Student: Which surface of the bacterial transcriptional regulator MraZ does this minibinder cover?

The target sequence: MGRRLRFRGEFTNKVDTKGRVSIPAPFRRVLEAGDPDWAEGQNPNFVIVYGDHRRKYLECYTIQEMEDVEDRISRMKRGSQKRRILERLFSTQSLTTSVDETGRIVLPAKLRDKIGISNEAQFASNVDTFQIWQPDTYREEELGATEEYLDEQDDDFDPLMLLDEDDEDEAL

The starting binder: SFEEERAAFTRFFDRLRDAYNQYMAQQRADAGVPPGPDNVAAAEAAKTPEDRRVRAEYLRVQEQHFDFVLQ

Structure prediction before any mutation:
């Protein structure tokens, strides 16, 4: 296939005392498709990005998506401050892991502590990535912000109208 | 330095993870379990005692790597 699969949906899975958690089956398929070295019968690799201290979630990238980000960073001016920041966030403060043969990963204790996970993890798709949250934090912050925005709109507002608007925020 | 040691351990663990994944893929193939997420329970059931020991050792090293990298 020449076209990348994308993440869709949200899921809540239990985390055991060793930090093991199942990756949702649809997400496993996307991780497999996004791993250039993956073949049938093997465990897919992917990357957890954990360095942005402002975030209350972990951002999870396919190998292919991480390579695309790295390619874009490599085209920035060598030695620039912006490039060094991105290298810190995506190259240094990232962790490659695998979905094991039972469909699970181990979330390190320090990453669980960082985002407040104890016995459940919330998986939320973000188009080309997925995020891992503490379930209550996700509901209160991510879903709450969306609901508040929609509550401010007229009843006939179609969210697809947002695709036609300028976005003046800069993406990292 | 710590950064050099971190990079060295990460390179070692990356190779170990890839070897582990290849080992488990071969054991699954030898047991006749089809690949894919729908066959996870069958793959788990097909593990030999040696496969379980290899997995336990791998997980132990993975924990050491996590602890070192995330300190």
């Amino acid at each position: 296939m020449g076209r990348r699969l994308r993440f869709r949906g949200e899921f809540t899975n239990k985390v055991d005392t060793k930090g093991r958690v199942s990756i949702p089956a649809p997400f496993r398929r996307v991780l497999e498709a996004g791993d250039p070295d993956w073949a049938e019968g093997q465990n897919p690799n992917f990357v957890i990005v954990y360095g942005d201290h402002r975030r209350k979630y972990l951002e999870c990238y396919t190998i292919q998506e991480m390579e695309d980000v790295e390619d874009r960073i490599s085209r920035m001016k060598r030695g620039s401050q912006k490039r060094r920041i991105l290298e810190r966030l995506f190259s240094t403060q990232s962790l490659t892991t695998s979905v094991d043969e039972t469909g699970r990963i181990v979330l390190p204790a320090k990453l669980r502590d960082k985002i407040g996970i104890s016995n459940e993890a919330q998986f939320a798709s973000n188009v080309d990535t997925f995020q891992i949250w503490q379930p209550d934090t996700y509901r209160e912050e991510e879903l709450g912000a969306t609901e508040e925005y929609l509550d401010e709109q007229d009843d006939d507002f179609d969210p697809l109208m947002l695709l036609d608007e300028d976005d003046e925020d800069e993406a990292l | 330095s710590f950064e050099e040691e971190r990079a060295a351990f990460t390179r070692f663990f990356d190779r170990l993870r890839d070897a582990y994944n290849q080992y488990m893929a071969q054991q699954r193939a030898d047991a006749g379990v089809p690949p894919g997420p729908d066959n996870v329970a069958a793959a788990e059931a097909a593990k030999t005692p040696e496969d379980r020991r290899v997995r336990a050792e791998y997980l132990r090293v993975q924990e050491q790597h996590f602890d070192f990298v995330l300190q």

Tutor: Its three helices cover target strand residues Leu95 to Ser98, loops around Gln42 and Glu101, and a largely nonpolar patch around Tyr50, Pro108 and Leu111. All structures and binding changes here come from computer prediction, with nothing measured at the bench.

Student: What does the binder mutation set p.Lys47Ser/p.Gln62Lys/p.Val69Ile do in round one?

Tutor: It is predicted to bind far worse, with no reliable placement on the target. Binder Gln62 and Val69 made only glancing contacts, whereas Lys47 formed a salt bridge with target Glu101. Serine cannot replace that charge, but any of the three mutations could be responsible.

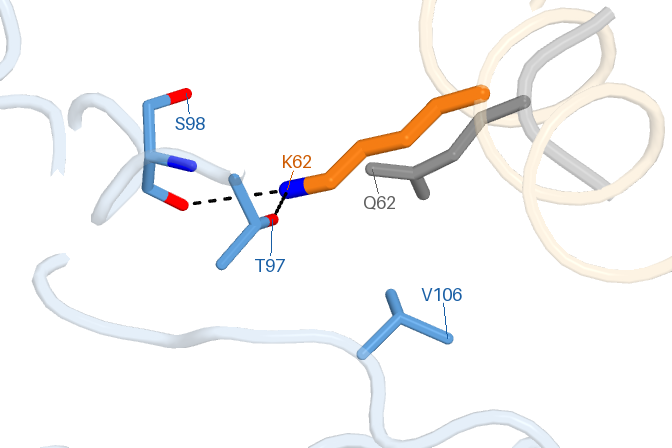
Binder p.Gln62Lys near target Thr97, Ser98 and Val106, with the old side chain gray, the new one orange and target residues blue. Dashes in these pictures mark polar contacts in a single prediction; the text counts only contacts that most of the models share.

Student: What about p.Arg17Leu/p.Glu44Gln?

Tutor: This is a much poorer predicted binder, and its position is uncertain. Arg17, in the binder's first helix, hydrogen-bonded to target Asn45 and lay along Thr96, Thr97 and Ser98. Leucine's side chain cannot hydrogen-bond, which may matter on so polar a strand. Binder Glu44, beside target Thr102, also loses its charge.

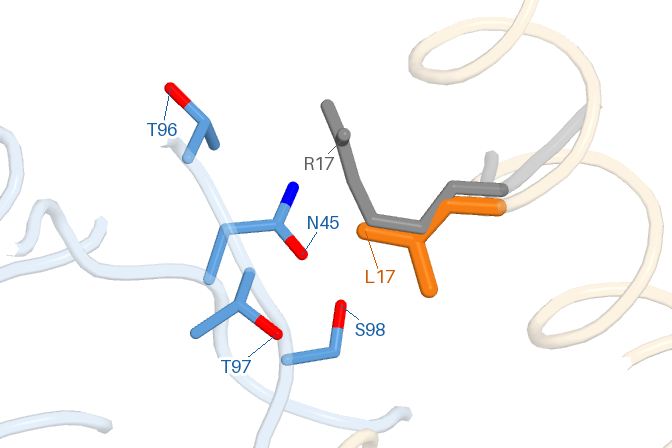
p.Arg17Leu, overlaid on the parent pose, with target Asn45 and Thr96 to Ser98.

Student: And p.Arg6Leu/p.Pro37Arg?

Tutor: The pair is predicted to diminish binding. Binder Arg6 hydrogen-bonded to target Tyr50 and the Thr92 backbone, while leucine makes no lasting contact. In the binder's loop, Arg37 only grazes target Arg28, so it seems to offer little in return.

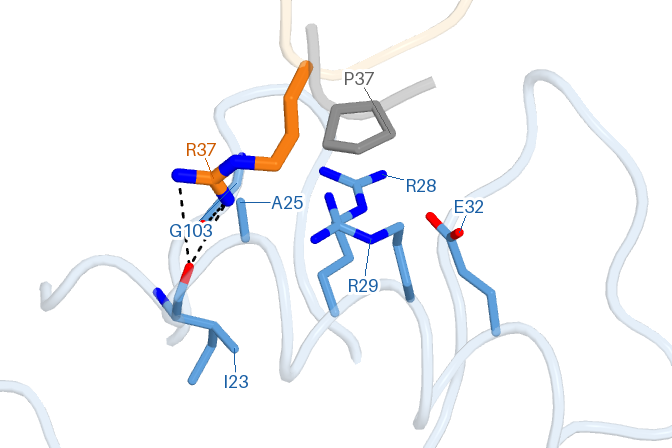
p.Pro37Arg near target Ala25, Arg28, Arg29 and Glu32.

Student: How does p.Arg6Ile/p.Asn21Tyr/p.Pro35His fare?

Tutor: It is expected to be a far weaker binder, and it docks differently. Binder Ile6 loses arginine's hydrogen bonds. Binder Asn21 had bonded to target Asn43 and Ser98, but the bulkier tyrosine lies against target Glu70, Ile73, Ser74 and Glu87. Binder position 35 likewise leaves target Glu40 and Gly41 for Asp71 and Arg75.

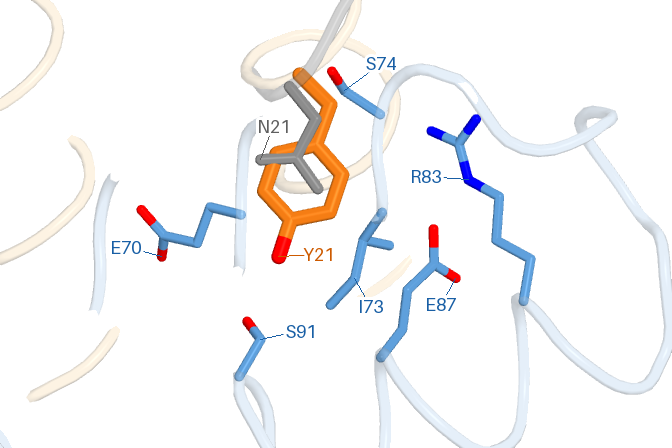
p.Asn21Tyr, with the old binder overlaid on the new pose, near target Glu70, Ile73, Ser74 and Glu87.

Student: What happens with p.Tyr20Trp/p.Lys47Phe?

Tutor: These mutations are predicted to be deleterious. Binder Tyr20 hydrogen-bonded to target Glu101, which tryptophan only brushes. Binder Phe47 still rests against that glutamate but cannot form lysine's salt bridge. The acid thus loses two polar partners, a plausible cost.

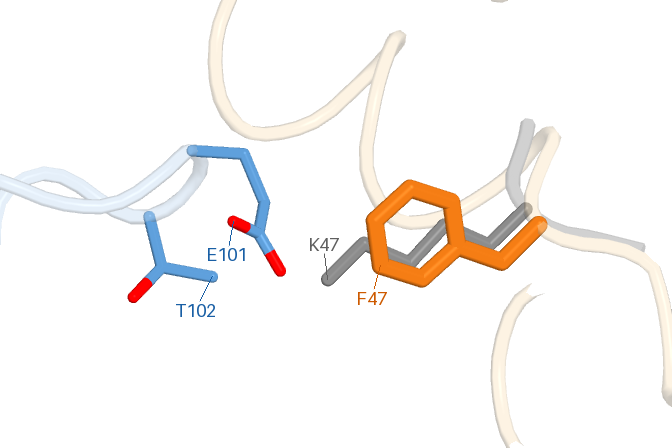
p.Lys47Phe beside target Glu101 and Thr102.

Student: And p.Val40Asp/p.Lys47Met/p.Arg55Lys?

Tutor: This is a better predicted binder and becomes the parent sequence. In the binder's second helix, Asp40 keeps valine's contact with target Thr102 and adds a salt bridge to target Arg28. In the third, Lys55 still pairs with target Asp100 and Glu101, and it is no longer near the like-charged target Arg20, though Arg104 stays close.

Binder Met47 gives up the Glu101 salt bridge, so that bridge appears dispensable here. Meanwhile, the binder's own Arg28 bonds to the Glu101 backbone, and its Pro37 settles against target Ala25. Improved charge matching is a reasonable inference, but no single mutation can take the credit.

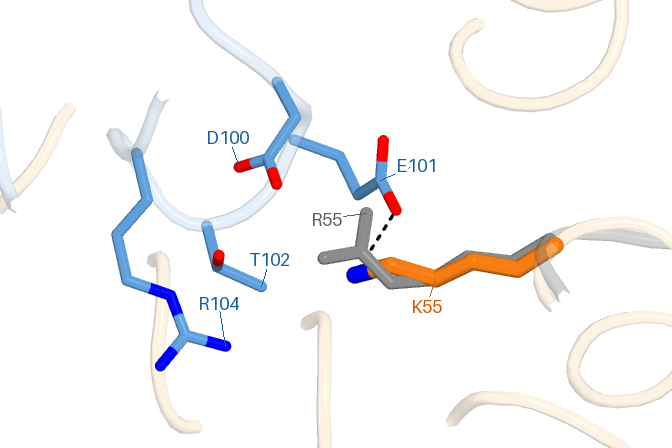
p.Arg55Lys among target Asp100, Glu101, Thr102 and Arg104.

Student: What does p.Arg6Leu/p.Pro37Phe do to that parent sequence?

Tutor: It is predicted to bind worse. Binder Phe37 touches target Ala25 as proline did, while Leu6 again forfeits the bonds to target Tyr50 and Thr92. That recurring loss points toward arginine, although it is never replaced alone.

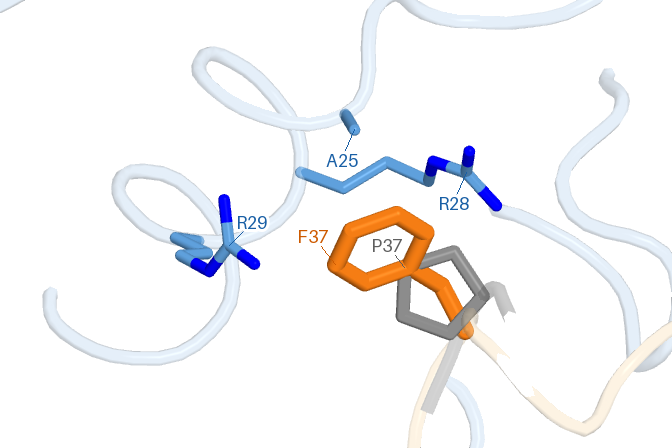
p.Pro37Phe near target Ala25, Arg28 and Arg29.

Student: What about p.Asn21Thr/p.Met47Tyr/p.Leu70Gln?

Tutor: It is a far poorer predicted binder, with no dependable docking. Binder Leu70 nestled among target Tyr50, Pro108, Lys110 and Leu111, where polar glutamine probably fits badly. Threonine may also miss binder Asn21's hydrogen bonds. Binder Met47 had little contact to lose.

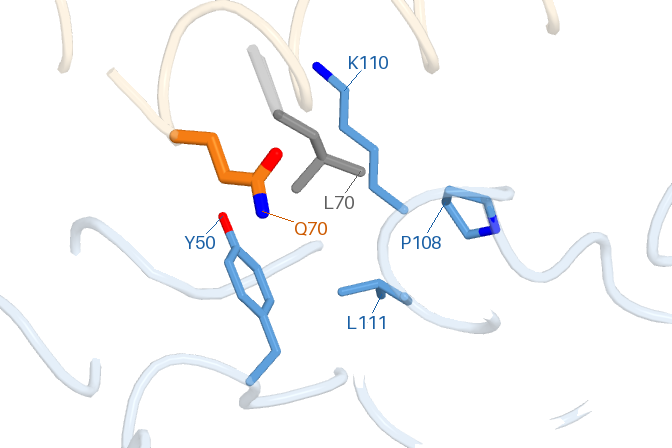
p.Leu70Gln with target Tyr50, Pro108, Lys110 and Leu111.

Student: And p.Ala25Gln/p.Pro37Tyr?

Tutor: The combination is predicted to diminish binding sharply. Binder Gln25 keeps alanine's contact with target Gln42 and adds Gly41. Binder Tyr37 leaves target Ala25 for Arg28, Glu32 and Gly103. The larger side chains touch more residues, so the contacts do not readily explain the drop.

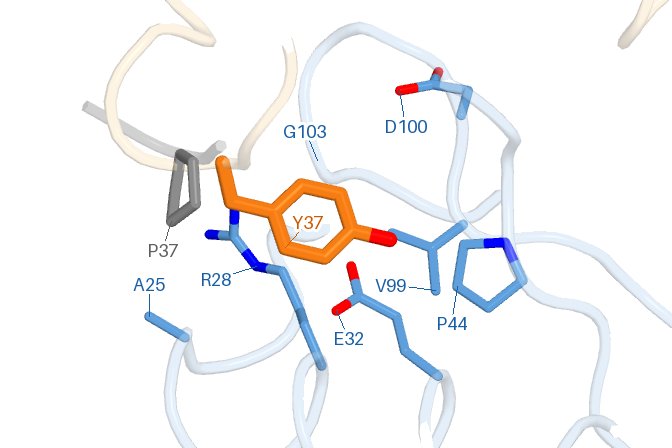
p.Pro37Tyr near target Ala25, Arg28, Glu32 and Gly103.

Student: How about p.Tyr20Glu/p.Met24Gln/p.Gln62Met?

Tutor: Expect a much weaker binder, one the prediction cannot place with confidence. Binder Tyr20 and Met24 both leaned on target Glu101. Glutamate at position 20 would put acid beside acid, probably causing repulsion, and glutamine makes position 24 more polar. Binder Gln62 was only peripheral.

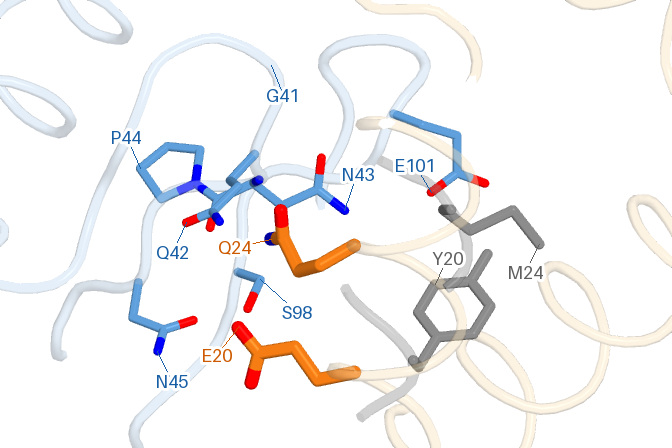
p.Tyr20Glu/p.Met24Gln, overlaid on the parent pose, near target Gln42, Asn43, Ser98 and Glu101.

Student: What follows from p.Asp40Gly/p.Lys55Leu?

Tutor: It is predicted to be strongly deleterious, and no trustworthy pose emerges. Neither replacement carries the charge needed for the binder's salt bridges, from position 40 to target Arg28 and from position 55 to target Asp100 and Glu101. Glycine may also loosen the helix.

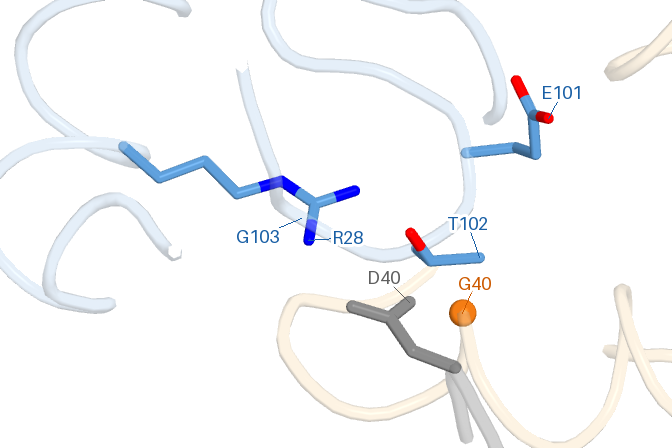
p.Asp40Gly, overlaid on the parent pose, with target Arg28 and Glu101 to Gly103.

Student: And p.Pro37Ala/p.Lys55Arg?

Tutor: This is a poorer predicted binder. Binder Ala37 still meets target Ala25, but Arg55 pairs with target Glu101 alone, dropping Asp100, and binder Tyr20 stops packing against Glu101. Arginine reached both acids in the starting design, so its fit seems to depend on context.

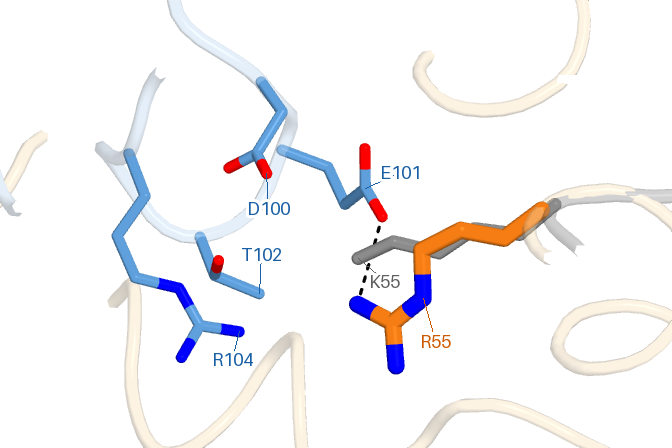
p.Lys55Arg with target Asp100, Glu101, Thr102 and Arg104.

Student: What does p.Asn21His/p.Asp40Ile do?

Tutor: It is predicted to bind much worse. Binder His21 preserves the bonds to target Asn43 and Ser98. Binder Ile40 still touches target Thr102 but cannot pair with target Arg28, and binder Tyr20 and Pro37 lose their packing. The missing salt bridge is the more obvious suspect, though histidine may contribute.

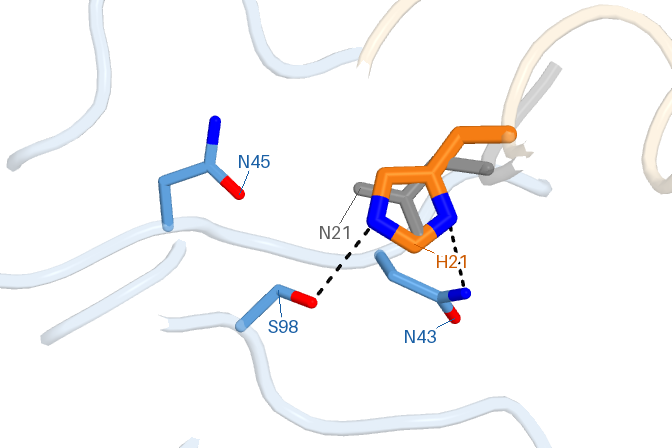
p.Asn21His with target Asn43, Asn45 and Ser98.

Student: What about p.Phe2Tyr/p.Arg28Lys?

Tutor: The pair is predicted to boost binding greatly and is carried into the parent sequence. Binder position 2 has no persistent target contact before or after. Binder Lys28 loses arginine's bond to the target Glu101 backbone, merely skimming that residue and Gly41. Elsewhere, binder Arg17 gains a bond to the target Thr96 backbone and stops packing on Ser98. The first helix may sit better, but these contacts hardly account for so large a gain.

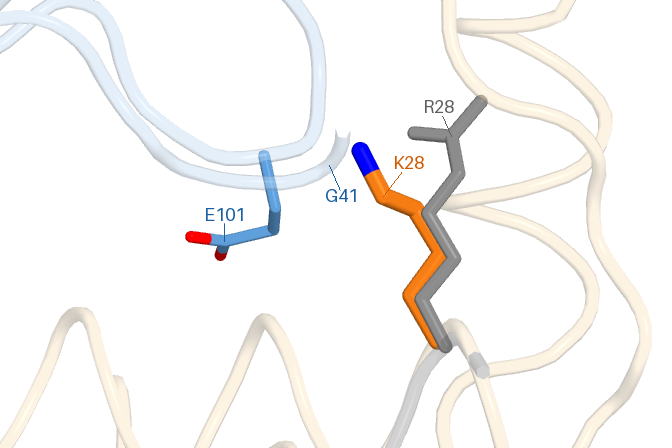
Binder p.Arg28Lys near target Gly41 and Glu101.

Student: How does p.Pro37Ile/p.Lys55Arg/p.Gln62Glu compare?

Tutor: It is expected to be a far weaker binder. Binder Ile37 adds target Arg28 and Arg29 to its Ala25 contact, and Glu62 remains marginal. Binder Arg55 moves clear of target Arg104 but again misses Asp100. Binder Arg17 and Tyr20 also lose packing on target Thr97 and Glu101, respectively. Those losses may outweigh the gains.

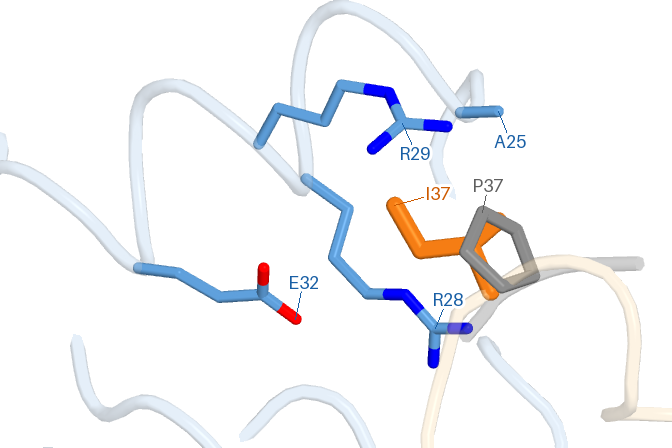
p.Pro37Ile near target Ala25, Arg28, Arg29 and Glu32.

Student: And p.Asp40His/p.Val69Tyr?

Tutor: It is predicted to bind worse. Binder His40 touches target Thr102 and Gly103 but loses the bridge to target Arg28. Binder Tyr69 packs against target Tyr50, Ser94 and Leu95 and bonds to the Ser94 backbone, where valine made little contact. Binder Lys28 and Gly36 gain hydrogen bonds too, but Arg6 loses its bond to target Tyr50, and Arg17 shifts from target Thr96 toward Ser98. The new contacts apparently fail to compensate.

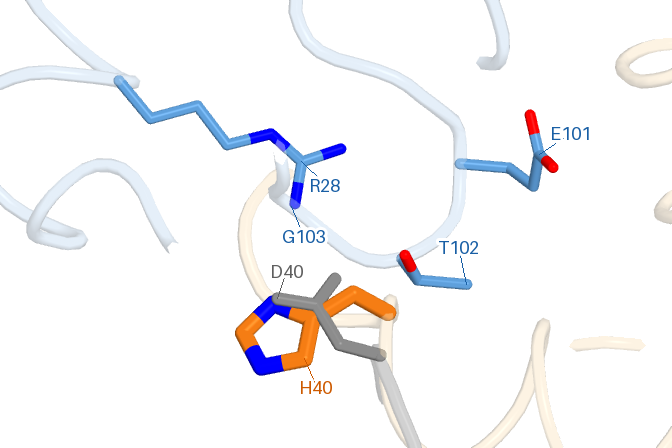
p.Asp40His with target Arg28 and Glu101 to Gly103.

Student: Which design comes out best overall?

Tutor: The one carrying p.Phe2Tyr/p.Arg28Lys/p.Val40Asp/p.Lys47Met/p.Arg55Lys. It is predicted to bind far better than the starting design, with a confidently modelled interface.

Its sequence: SYEEERAAFTRFFDRLRDAYNQYMAQQKADAGVPPGPDNDAAAEAAMTPEDRRVKAEYLRVQEQHFDFVLQ

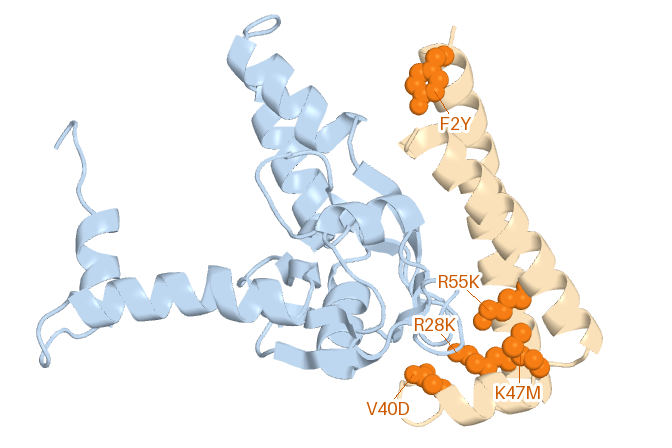
The final complex, with the target pale blue, the binder pale orange and side chains that differ from the start as orange spheres.

Student: So what does this target want from a binder?

Tutor: The predictions favor matched charges: binder Asp40 against target Arg28, Glu44 against target Arg104, and Lys55 against target Asp100 and Glu101. They favor hydrogen bonding from the first helix, with binder Arg6 reaching target Tyr50 and Thr92, Arg17 reaching target Thr96, Tyr20 reaching target Glu101, and Asn21 reaching target Asn43 and Ser98. Nonpolar binder Phe66 and Leu70 cover the patch around target Leu95 and Pro108, while Met24 rests on target Glu101 and compact Pro37 on target Ala25.

They disfavor nonpolar replacements for binder Arg6 or Arg17, an acid at position 20, a polar residue at 70, replacing Pro37, and removing the charge from Asp40 or Lys55. Because every round combined mutations, each of these preferences remains an inference.